Researcher: The target is a nucleotidyltransferase domain-containing protein from Desulfurococcaceae: MEKLELLKRWREFSLIVAKAAKEILRDSLKAVYVVGSIAEGKATVYSDIDIAIVVNSIELKNIDVAIDIKLKAEELGLPINTPLDIKIITEDEFRKYLGKIYRKAIEIQIDGKQQLSEHL

The starting antibody Fv, numbered sequentially along each chain, is: VH: EVQLVESGGGLVQPGGSLRLSCAASGLPLSGSWMRWVRQAPGKGLEWVSLIDLNGSTDYADSVKGRFIISRHNSKNILYLQMNSLRAEDTAVYFCARFFPFMGGDVWGQGTAVTVSA VL: DIQLTQSPSFLSASVGDRVTITCRASQGIIRRLAWYQQKPGRAPKLLIYAAYYLKSGVPSRFSGSGSGTVFTLTISSLQPEDFATYYCQQSYNNSSTFGQGTKLEIK

The two are predicted to dock like this:
């Protein structure tokens, strides 16, 4: 399965990542967003699925937390070769980045419904 | 720099109690998955207890009902209260940060507990 | 509970040898297996997680493979500092069972 076909399924894969993040982080998870070129509608074959995982504590801003979330997502059905970039950020960082490096953000909803919302 | 330092080990009689401490620096315990793991002399590693990110706890069957894991957020100390101690609890006790999938990436040096008459 | 059985329990090898240690789980654990190195009087050190990912700072001569119930740790060219006891550990459930260990000695 080629990278372009994986990128077309970004909604499905971002939901899997969001469910994984909720299982790992529980109440410390505040939100999950798709950002970057996919959120802006500018994706190419060289793009990644950029996911911002918003947490309530700077102590969770750790690459090993992102690794653990990716490993859980793989168990939930995420293909290993998915072109994925997971960043852990705080609520303050997300507010600071929105409208700047995060020109658009698409929120992923987990609670038994799939909802998408845009933030500018 | 992340460091875990255990203390509170010693010699105790069967039926006695000890409280182990694990002081963390460079790592806030309130945002961490933590475990106690023990190693009897000349033996392998055995998990003892865990406390997860949200404060939920679990215990090995061999210590359930006798040991209590807890943490003090403002002091940044993890505790293991050990009650009704038995000879088979004799071990070096380690505290560690244990990511759910990755495992134990930061460990203390261990504190020795000896239970004998 | 999930039992992990390592083989061999004891291994003697020379510097430069290729060494393989096997861990067998009593049930499927997907890829939820870690490998640790422990030297006498020291805390364990994480080498491999999720069966085959190398922890940062671990030399590339270490590698892991396997899934389901059978997993291997390989040292491609044994060095003097690799003399230690090696443990596998499952993270499939809270019990976090460790294997019994493999003591690696240098001939």
């Amino acid at each position: 399965m080629e990278k372009l076909e994986l990128l077309k399924r970004w909604r499905e894969f971002s939901l899997i990542v969001a469910k994984a993040a909720k299982e790992i982080l529980r109440d410390s998870l505040k939100a999950v967003y798709v950002v970057g070129s996919i959120a802006e509608g500018k994706a190419t074959v060289y793009s990644d699925i950029d996911i911002a995982i918003v947490v309530n504590s700077i102590e969770l801003k750790n690459i090993d937390v992102a690794i653990d979330i990716k490993l859980k997502a793989e168990e939930l059905g995420l293909p290993i070769n998915t072109p994925l970039d997971i960043k852990i950020i705080t609520e303050d960082e997300f507010r600071k980045y929105l409208g700047k490096i995060y020109r658009k953000a698409i929120e992923i909803q987990i609670d038994g419904k799939q909802q998408l919302s845009e933030h500018l | 720099e992340v460091q875990l330092v255990e203390s509170g080990g010693g010699l105790v009689q069967p039926g006695g109690s000890l409280r182990l401490s694990c002081a963390a620096s460079g790592l806030p315990l309130s945002g961490s998955w933590m475990r106690w793991v023990r190693q009897a002399p000349g033996k392998g590693l055995e998990w003892v207890s865990l406390i997860d990110l949200n404060g939920s706890t679990d215990y090995a069957d061999s210590v359930k009902g006798r040991f209590i894991i807890s943490r003090h957020n403002s002091k940044n100390i993890l505790y293991l209260q050990m009650n009704s101690l038995r000879a088979e609890d004799t071990a070096v006790y380690f505290c560690a940060r244990f990511f759910p999938f990755m495992g134990g990436d930061v460990w203390g040096q261990g504190t020795a507990v000896t239970v004998s008459a | 509970d999930i039992q992990l059985t390592q083989s061999p329990s004891f291994l003697s090898a020379s510097v430069g040898d290729r060494v393989t240690i096997t861990c067998r789980a009593s049930q499927g654990i997907i890829r939820r297996l870690a490998w640790y190195q422990q030297k006498p009087g020291r805390a364990p050190k994480l080498l491999i997680y999720a069966a085959y990912y190398l922890k940062s700072g671990v030399p590339s001569r270490f590698s892991g493979s396997g899934s389901g119930t059978v997993f291997t740790l390989t040292i491609s060219s044994l060095q003097p500092e690799d003399f230690a006891t090696y443990y596998c550990q499952q993270s499939y459930n809270n019990s976090s069972t460790f294997g019994q260990g493999t003591k690696l000695e240098i001939k």

Modeller: All structures and effects discussed here are computed predictions, plausible but not confirmed by measurement.

Researcher: Does VH M102I increase binding, decrease it or leave it unchanged?

Modeller: Predicted binding increases, and this candidate becomes the parent. In CDR-H3, isoleucine keeps methionine's packing against target D64 and I67 and its backbone hydrogen bond to target D68. Nearby VH P100 now also meets target D68. The branched, less flexible side chain may help settle the loop against this helix.

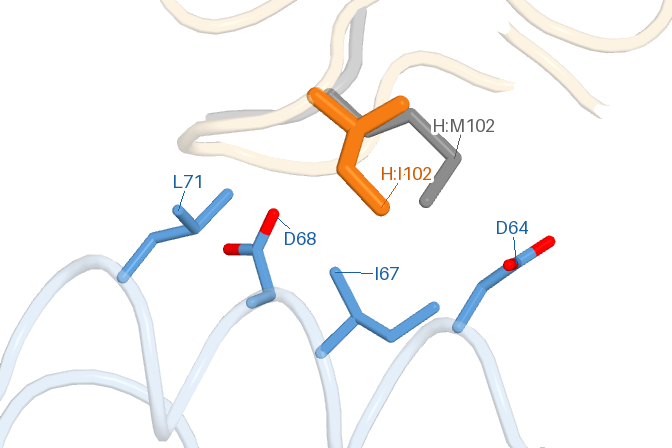
VH M102I is shown with the old side chain gray, the new one orange, and target D64, I67, D68 and L71 blue. In every panel, a dashed line is a polar contact in that particular model; some don't hold up in repeat predictions, and the text doesn't count them.

Researcher: How does VH P100Y/VL K55H alter recognition of the target?

Modeller: Predicted recognition is about the same, so the parent stays. Tyrosine keeps proline's contacts with target I24 and D68 and adds a backbone hydrogen bond to the latter, while VH N54 gains contact with target R26. In CDR-L2, histidine loses lysine's salt bridge to target D64. The gains and loss may cancel.

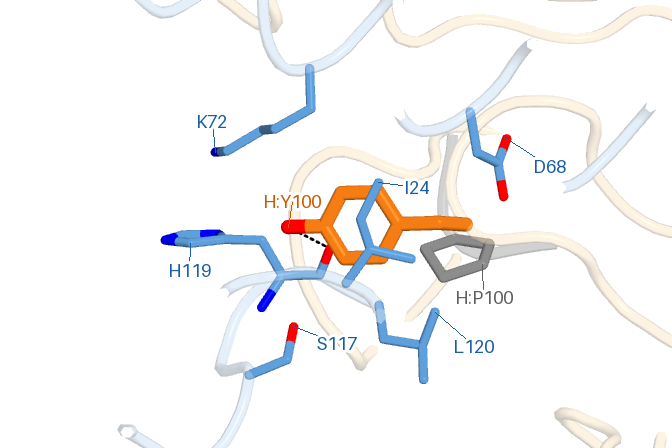
VH P100Y is shown with target residues including I24, D68 and K72.

Researcher: Is the interaction likely to be reinforced by VH W33F/F101N?

Modeller: No, it is predicted to be severely undermined. The smaller ring at VH 33 in CDR-H1 keeps target I24 but loses V65. Asparagine at VH 101 adds a hydrogen bond to target D68 but no longer reaches K72 or E75. Lost packing probably outweighs that bond, though neither change is isolated.

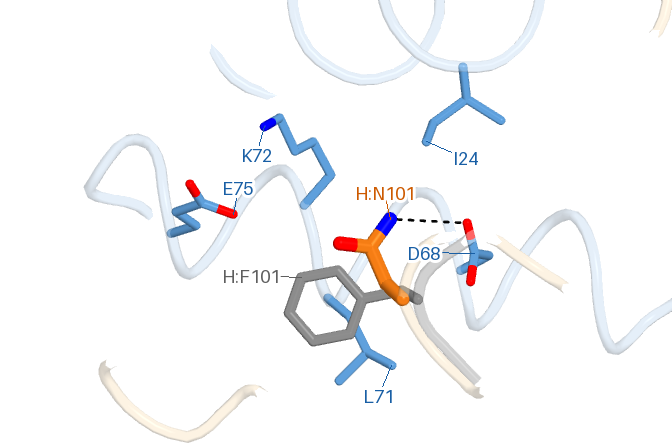
VH F101N is shown with target I24, D68, L71, K72 and E75.

Researcher: I only have budget for variants that improve binding. Does VH G31Y/VL I30K qualify?

Modeller: It qualifies; predicted binding goes up, and both changes enter the parent. Glycine in CDR-H1 only grazes target E59 and L60, whereas tyrosine rests against both and S57. Lysine in CDR-L1 contacts target E75 as isoleucine does, without a salt bridge. Tyrosine's broader coverage is a plausible cause, but either change could contribute.

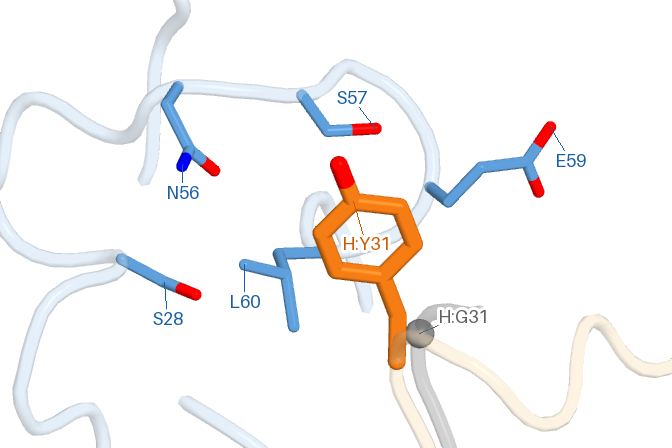
VH G31Y is shown with target S28, N56, S57, E59 and L60.

Researcher: Classify binding after VH L53W/F101Y as increased, decreased or unchanged.

Modeller: Sharply decreased, in the prediction. Tryptophan in CDR-H2 keeps target L25, adds R26 and hydrogen-bonds to the I24 backbone. Tyrosine retains phenylalanine's contacts, adding target I24 and a hydrogen bond to K72. However, VH D52 loses a salt bridge to target R26, and VH P100 leaves target I24. The extra bulk may displace these neighbours.

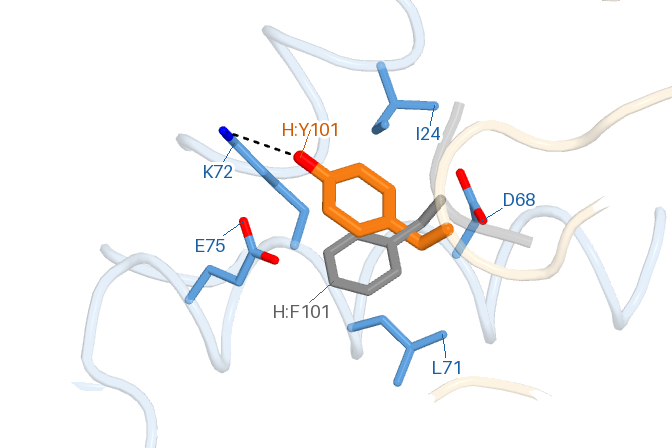
VH F101Y is shown with target I24, D68, L71, K72 and E75.

Researcher: What does VH D105L/VL R31K do to recognition?

Modeller: Modelled recognition worsens greatly. Leucine removes a CDR-H3 negative charge near target D64 but makes no lasting contact, and lysine in CDR-L1 loses arginine's salt bridge to target E74. The binder also shifts: VH Y31 trades target S57 and E59 for S28, and VH W33 loses target V65. Any relief from charge repulsion seems insufficient to compensate.

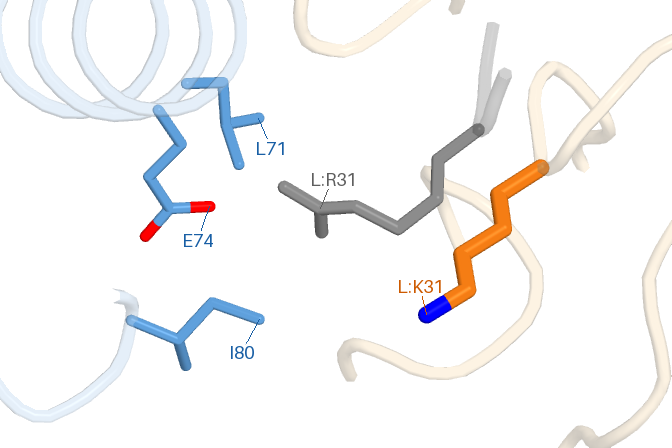
VL R31K is shown with target L71, E74 and I80.

Researcher: Would VH F101V/I102K reinforce the interaction?

Modeller: No, it is expected to stay much as it is. Valine keeps target D68, L71 and K72 but loses E75. Lysine exchanges isoleucine's packing for a salt bridge to target D64, while VL K55 loses its own bridge there. Both backbone hydrogen bonds to target D68 survive, and added packing by VH L53 and F99 may offset the losses.

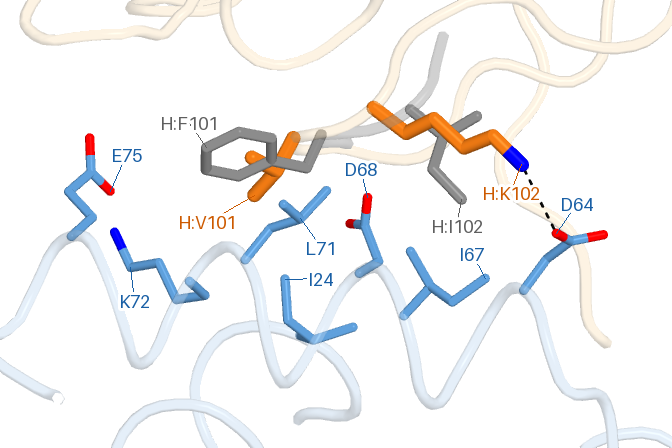
VH F101V/I102K is shown with target residues including D64, D68, L71 and K72.

Researcher: Does VL R32G/A50P earn a place in my budget?

Modeller: It doesn't; predicted binding goes down. Glycine removes the salt bridge to target E75, along with a like-charge encounter with target K72. Proline in CDR-L2 keeps alanine's contact with target L71, but neighbouring VL Y49 loses its own. These losses apparently outweigh new contacts from VH W33 and I102.

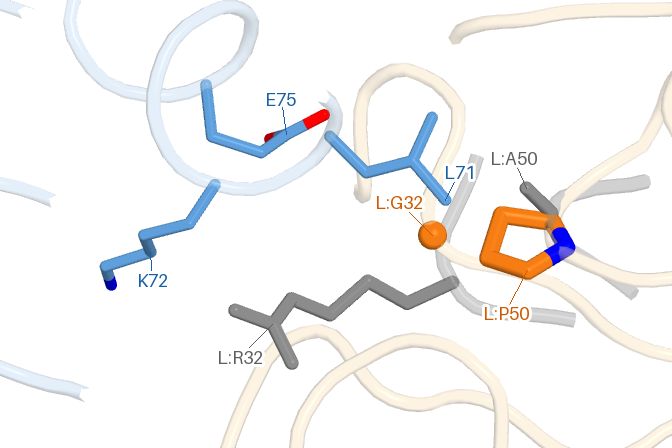
VL R32G/A50P is shown with target L71, K72 and E75.

Researcher: Is binding increased, decreased or unchanged with VH P28S/S30R?

Modeller: Predicted binding is increased, and both CDR-H1 changes join the parent. Serine lies against target E59 just as proline does. At VH 30, the original serine has no stable contact, and arginine only brushes target S28. These contacts do not explain the gain.

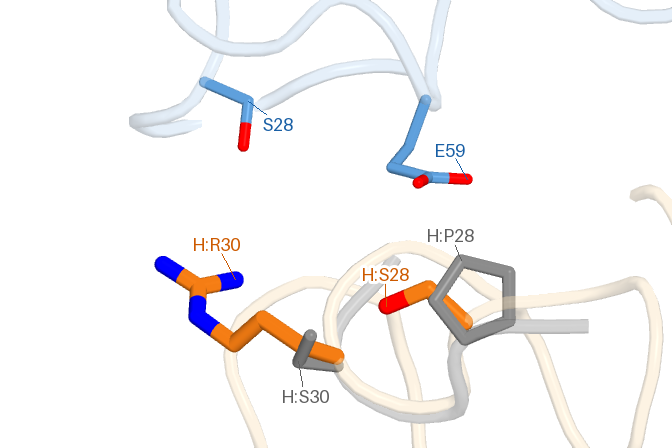
VH P28S/S30R is shown with target S28 and E59.

Researcher: How does VH D58N affect recognition?

Modeller: Computed recognition is essentially unchanged, and the parent stays. Neither aspartate nor asparagine engages the target from this CDR-H2 position, so its charge probably matters little.

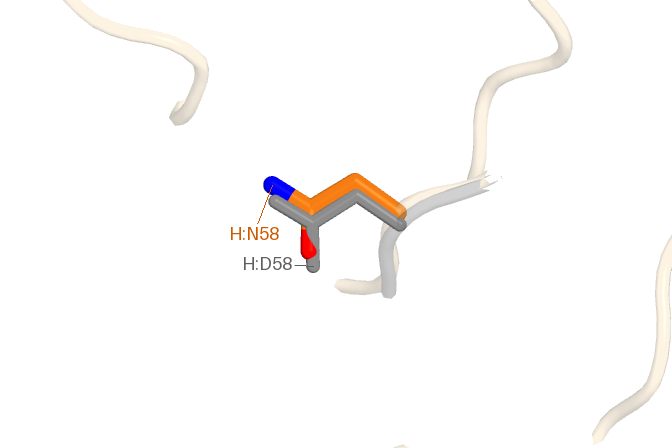
VH D58N is shown with no target residue close enough to draw.

Researcher: Is VL R31K/Y49L likely to strengthen the interaction?

Modeller: No, it is predicted to weaken it. Lysine again loses the salt bridge to target E74, suggesting that arginine's reach and forked tip matter beyond its charge. The framework tyrosine at VL 49 covers target I67 and L71, whereas leucine scarcely reaches L71. Either loss could account for the decline.

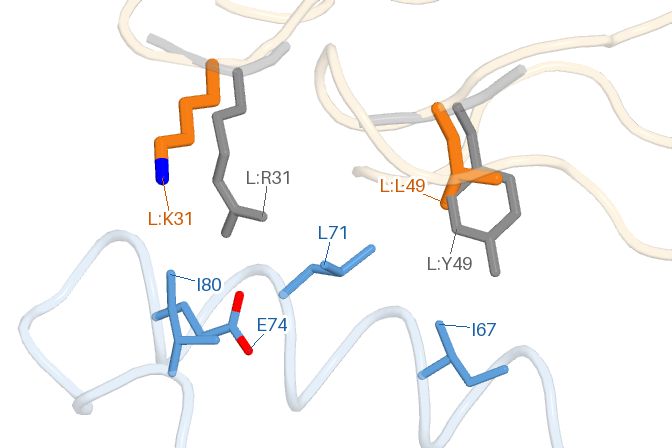
VL R31K/Y49L is shown with target I67, L71, E74 and I80.

Researcher: If I pay only for improved binding, does VH D105Y qualify?

Modeller: It doesn't; predicted binding falls steeply. Aspartate sits near the like-charged target D64, while tyrosine makes only glancing contact with it. The contacts leave the drop unexplained. Since the candidate with leucine here also fares badly, aspartate may support the shape of CDR-H3.

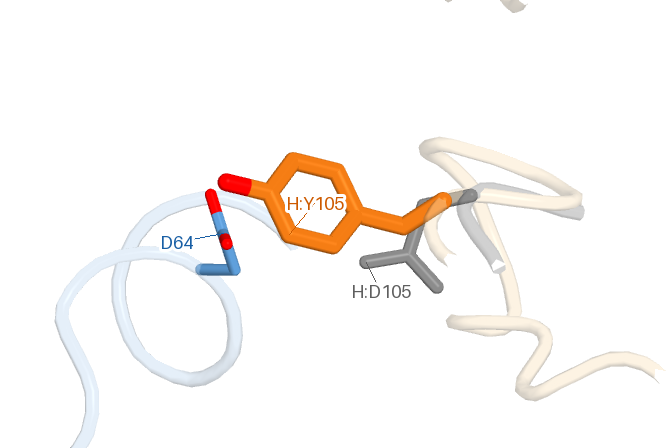
VH D105Y is shown with target D64.

Researcher: How would you classify the effect of VL S96A on binding?

Modeller: About unchanged in the prediction, so it is not carried forward. Neither serine nor alanine makes lasting target contact from this CDR-L3 position. VL R32 gains packing against target E75, without evident benefit.

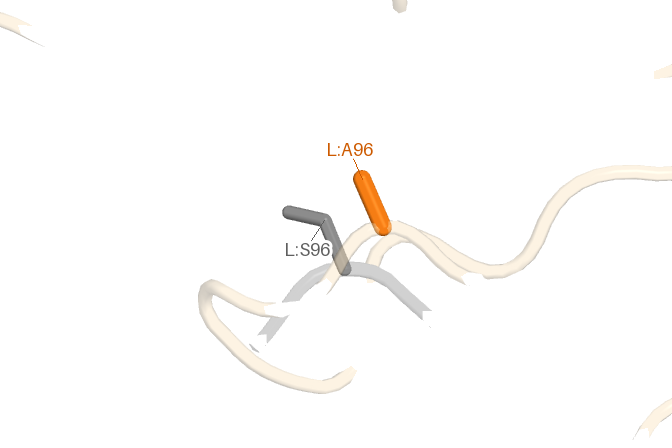
VL S96A is shown with no target residue near enough to draw.

Researcher: How does recognition respond to VH G104F/VL Y53R?

Modeller: It is predicted to worsen. Phenylalanine in CDR-H3, like glycine, finds no stable contact. In CDR-L2, arginine gives up tyrosine's packing against target L71 and brings positive charge near target K70, probably a poor exchange. VH W33 also loses target V65, and the two changes' effects cannot be separated.

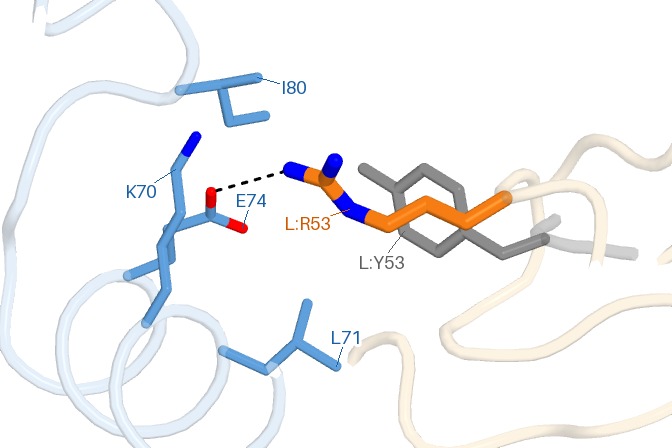
VL Y53R is shown with target K70, L71, E74 and I80.

Researcher: Should I expect VL K30Y/R32Y to reinforce the interaction?

Modeller: No, the modelled interaction is undermined. Tyrosine at VL 30 leaves target E75 and only skims I80. At VL 32, tyrosine contacts target E75 and hydrogen-bonds to the backbones of L71 and E75, but arginine's salt bridge disappears. VL Y53 also loses target L71. This acidic patch may prefer positive partners.

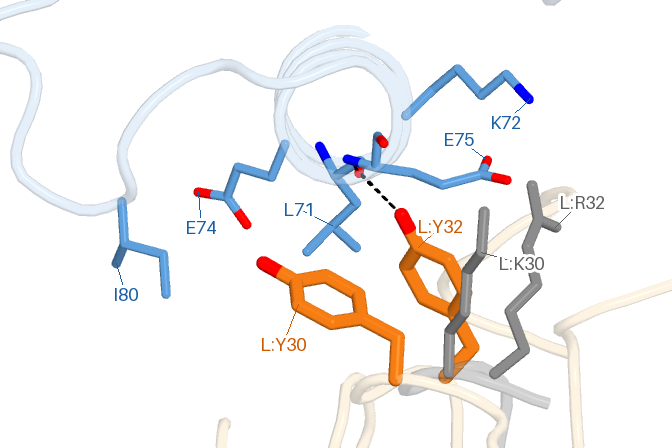
VL K30Y/R32Y is shown with target L71, K72, E74, E75 and I80.

Researcher: Does VH Y31L qualify for my budget as an improvement?

Modeller: It doesn't; computed binding drops sharply. Leucine keeps target E59 and L60 but loses S57. Target E59 gains a hydrogen bond from VH S28 and a salt bridge from VH R30, yet these do not rescue it. This isolated change suggests that tyrosine's long, flat side chain matters here.

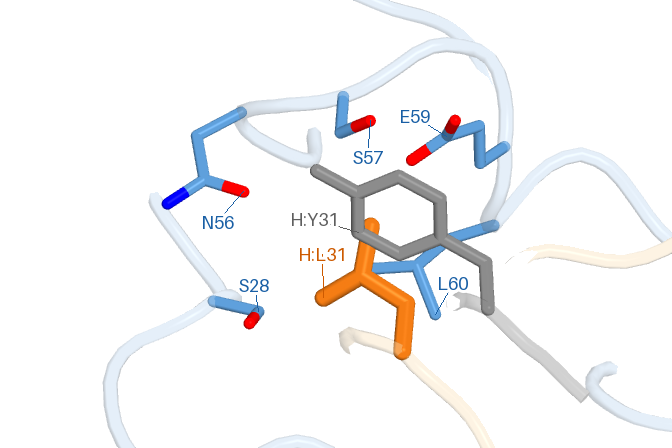
VH Y31L is shown with target S28, N56, S57, E59 and L60.

Researcher: Does VH Y31F/I102K leave binding increased, decreased or unchanged?

Modeller: Predicted binding is decreased. Phenylalanine keeps target S57, E59 and L60 despite lacking the hydroxyl. Lysine forms a salt bridge to target D64 but loses I67, and VL K55 again loses its bridge. The two lysines may compete for one partner. Still, VH I102K also appears in a neutral candidate, so the missing hydroxyl may contribute.

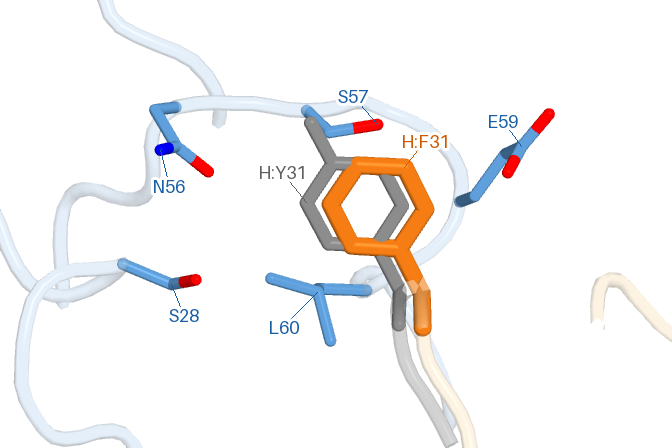
VH Y31F is shown with target S28, N56, S57, E59 and L60.

Researcher: Which design comes out best overall?

Modeller: The parent carrying VH P28S/S30R/G31Y/M102I and VL I30K is predicted to be far better than the start, with a confidently modelled interface: VH: EVQLVESGGGLVQPGGSLRLSCAASGLSLRYSWMRWVRQAPGKGLEWVSLIDLNGSTDYADSVKGRFIISRHNSKNILYLQMNSLRAEDTAVYFCARFFPFIGGDVWGQGTAVTVSA VL: DIQLTQSPSFLSASVGDRVTITCRASQGIKRRLAWYQQKPGRAPKLLIYAAYYLKSGVPSRFSGSGSGTVFTLTISSLQPEDFATYYCQQSYNNSSTFGQGTKLEIK

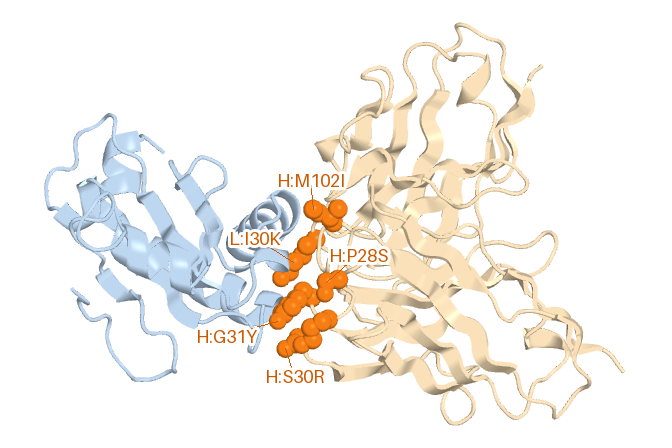
The final complex shows the target in pale blue and the binder in pale orange, with side chains that differ from the start as orange spheres.

Researcher: What does this target want from a binder?

Modeller: The predictions favor hydrophobic packing along the target helix from D64 to E75. VH F101 and I102 supply it while their backbones bond to target D68, and VL Y49, A50 and Y53 gather around target L71. Positive side chains pair with that helix's acids: VL K55 with target D64, VL R31 with target E74, and VL R32 with target E75. Beside this core, they favor VH W33 across target I24 and V65, and tyrosine at VH 31 across target S57, E59 and L60. VH S28 and R30 are favored as a pair.

They argue against replacing VH D105 despite its apparent charge conflict, shortening VH Y31 to leucine, or enlarging VH L53 and F101 together. Paired changes also caution against giving up the VL arginines or the tyrosines around target L71. An added hydrogen bond or salt bridge brings no predicted gain in candidates that sacrifice existing contacts.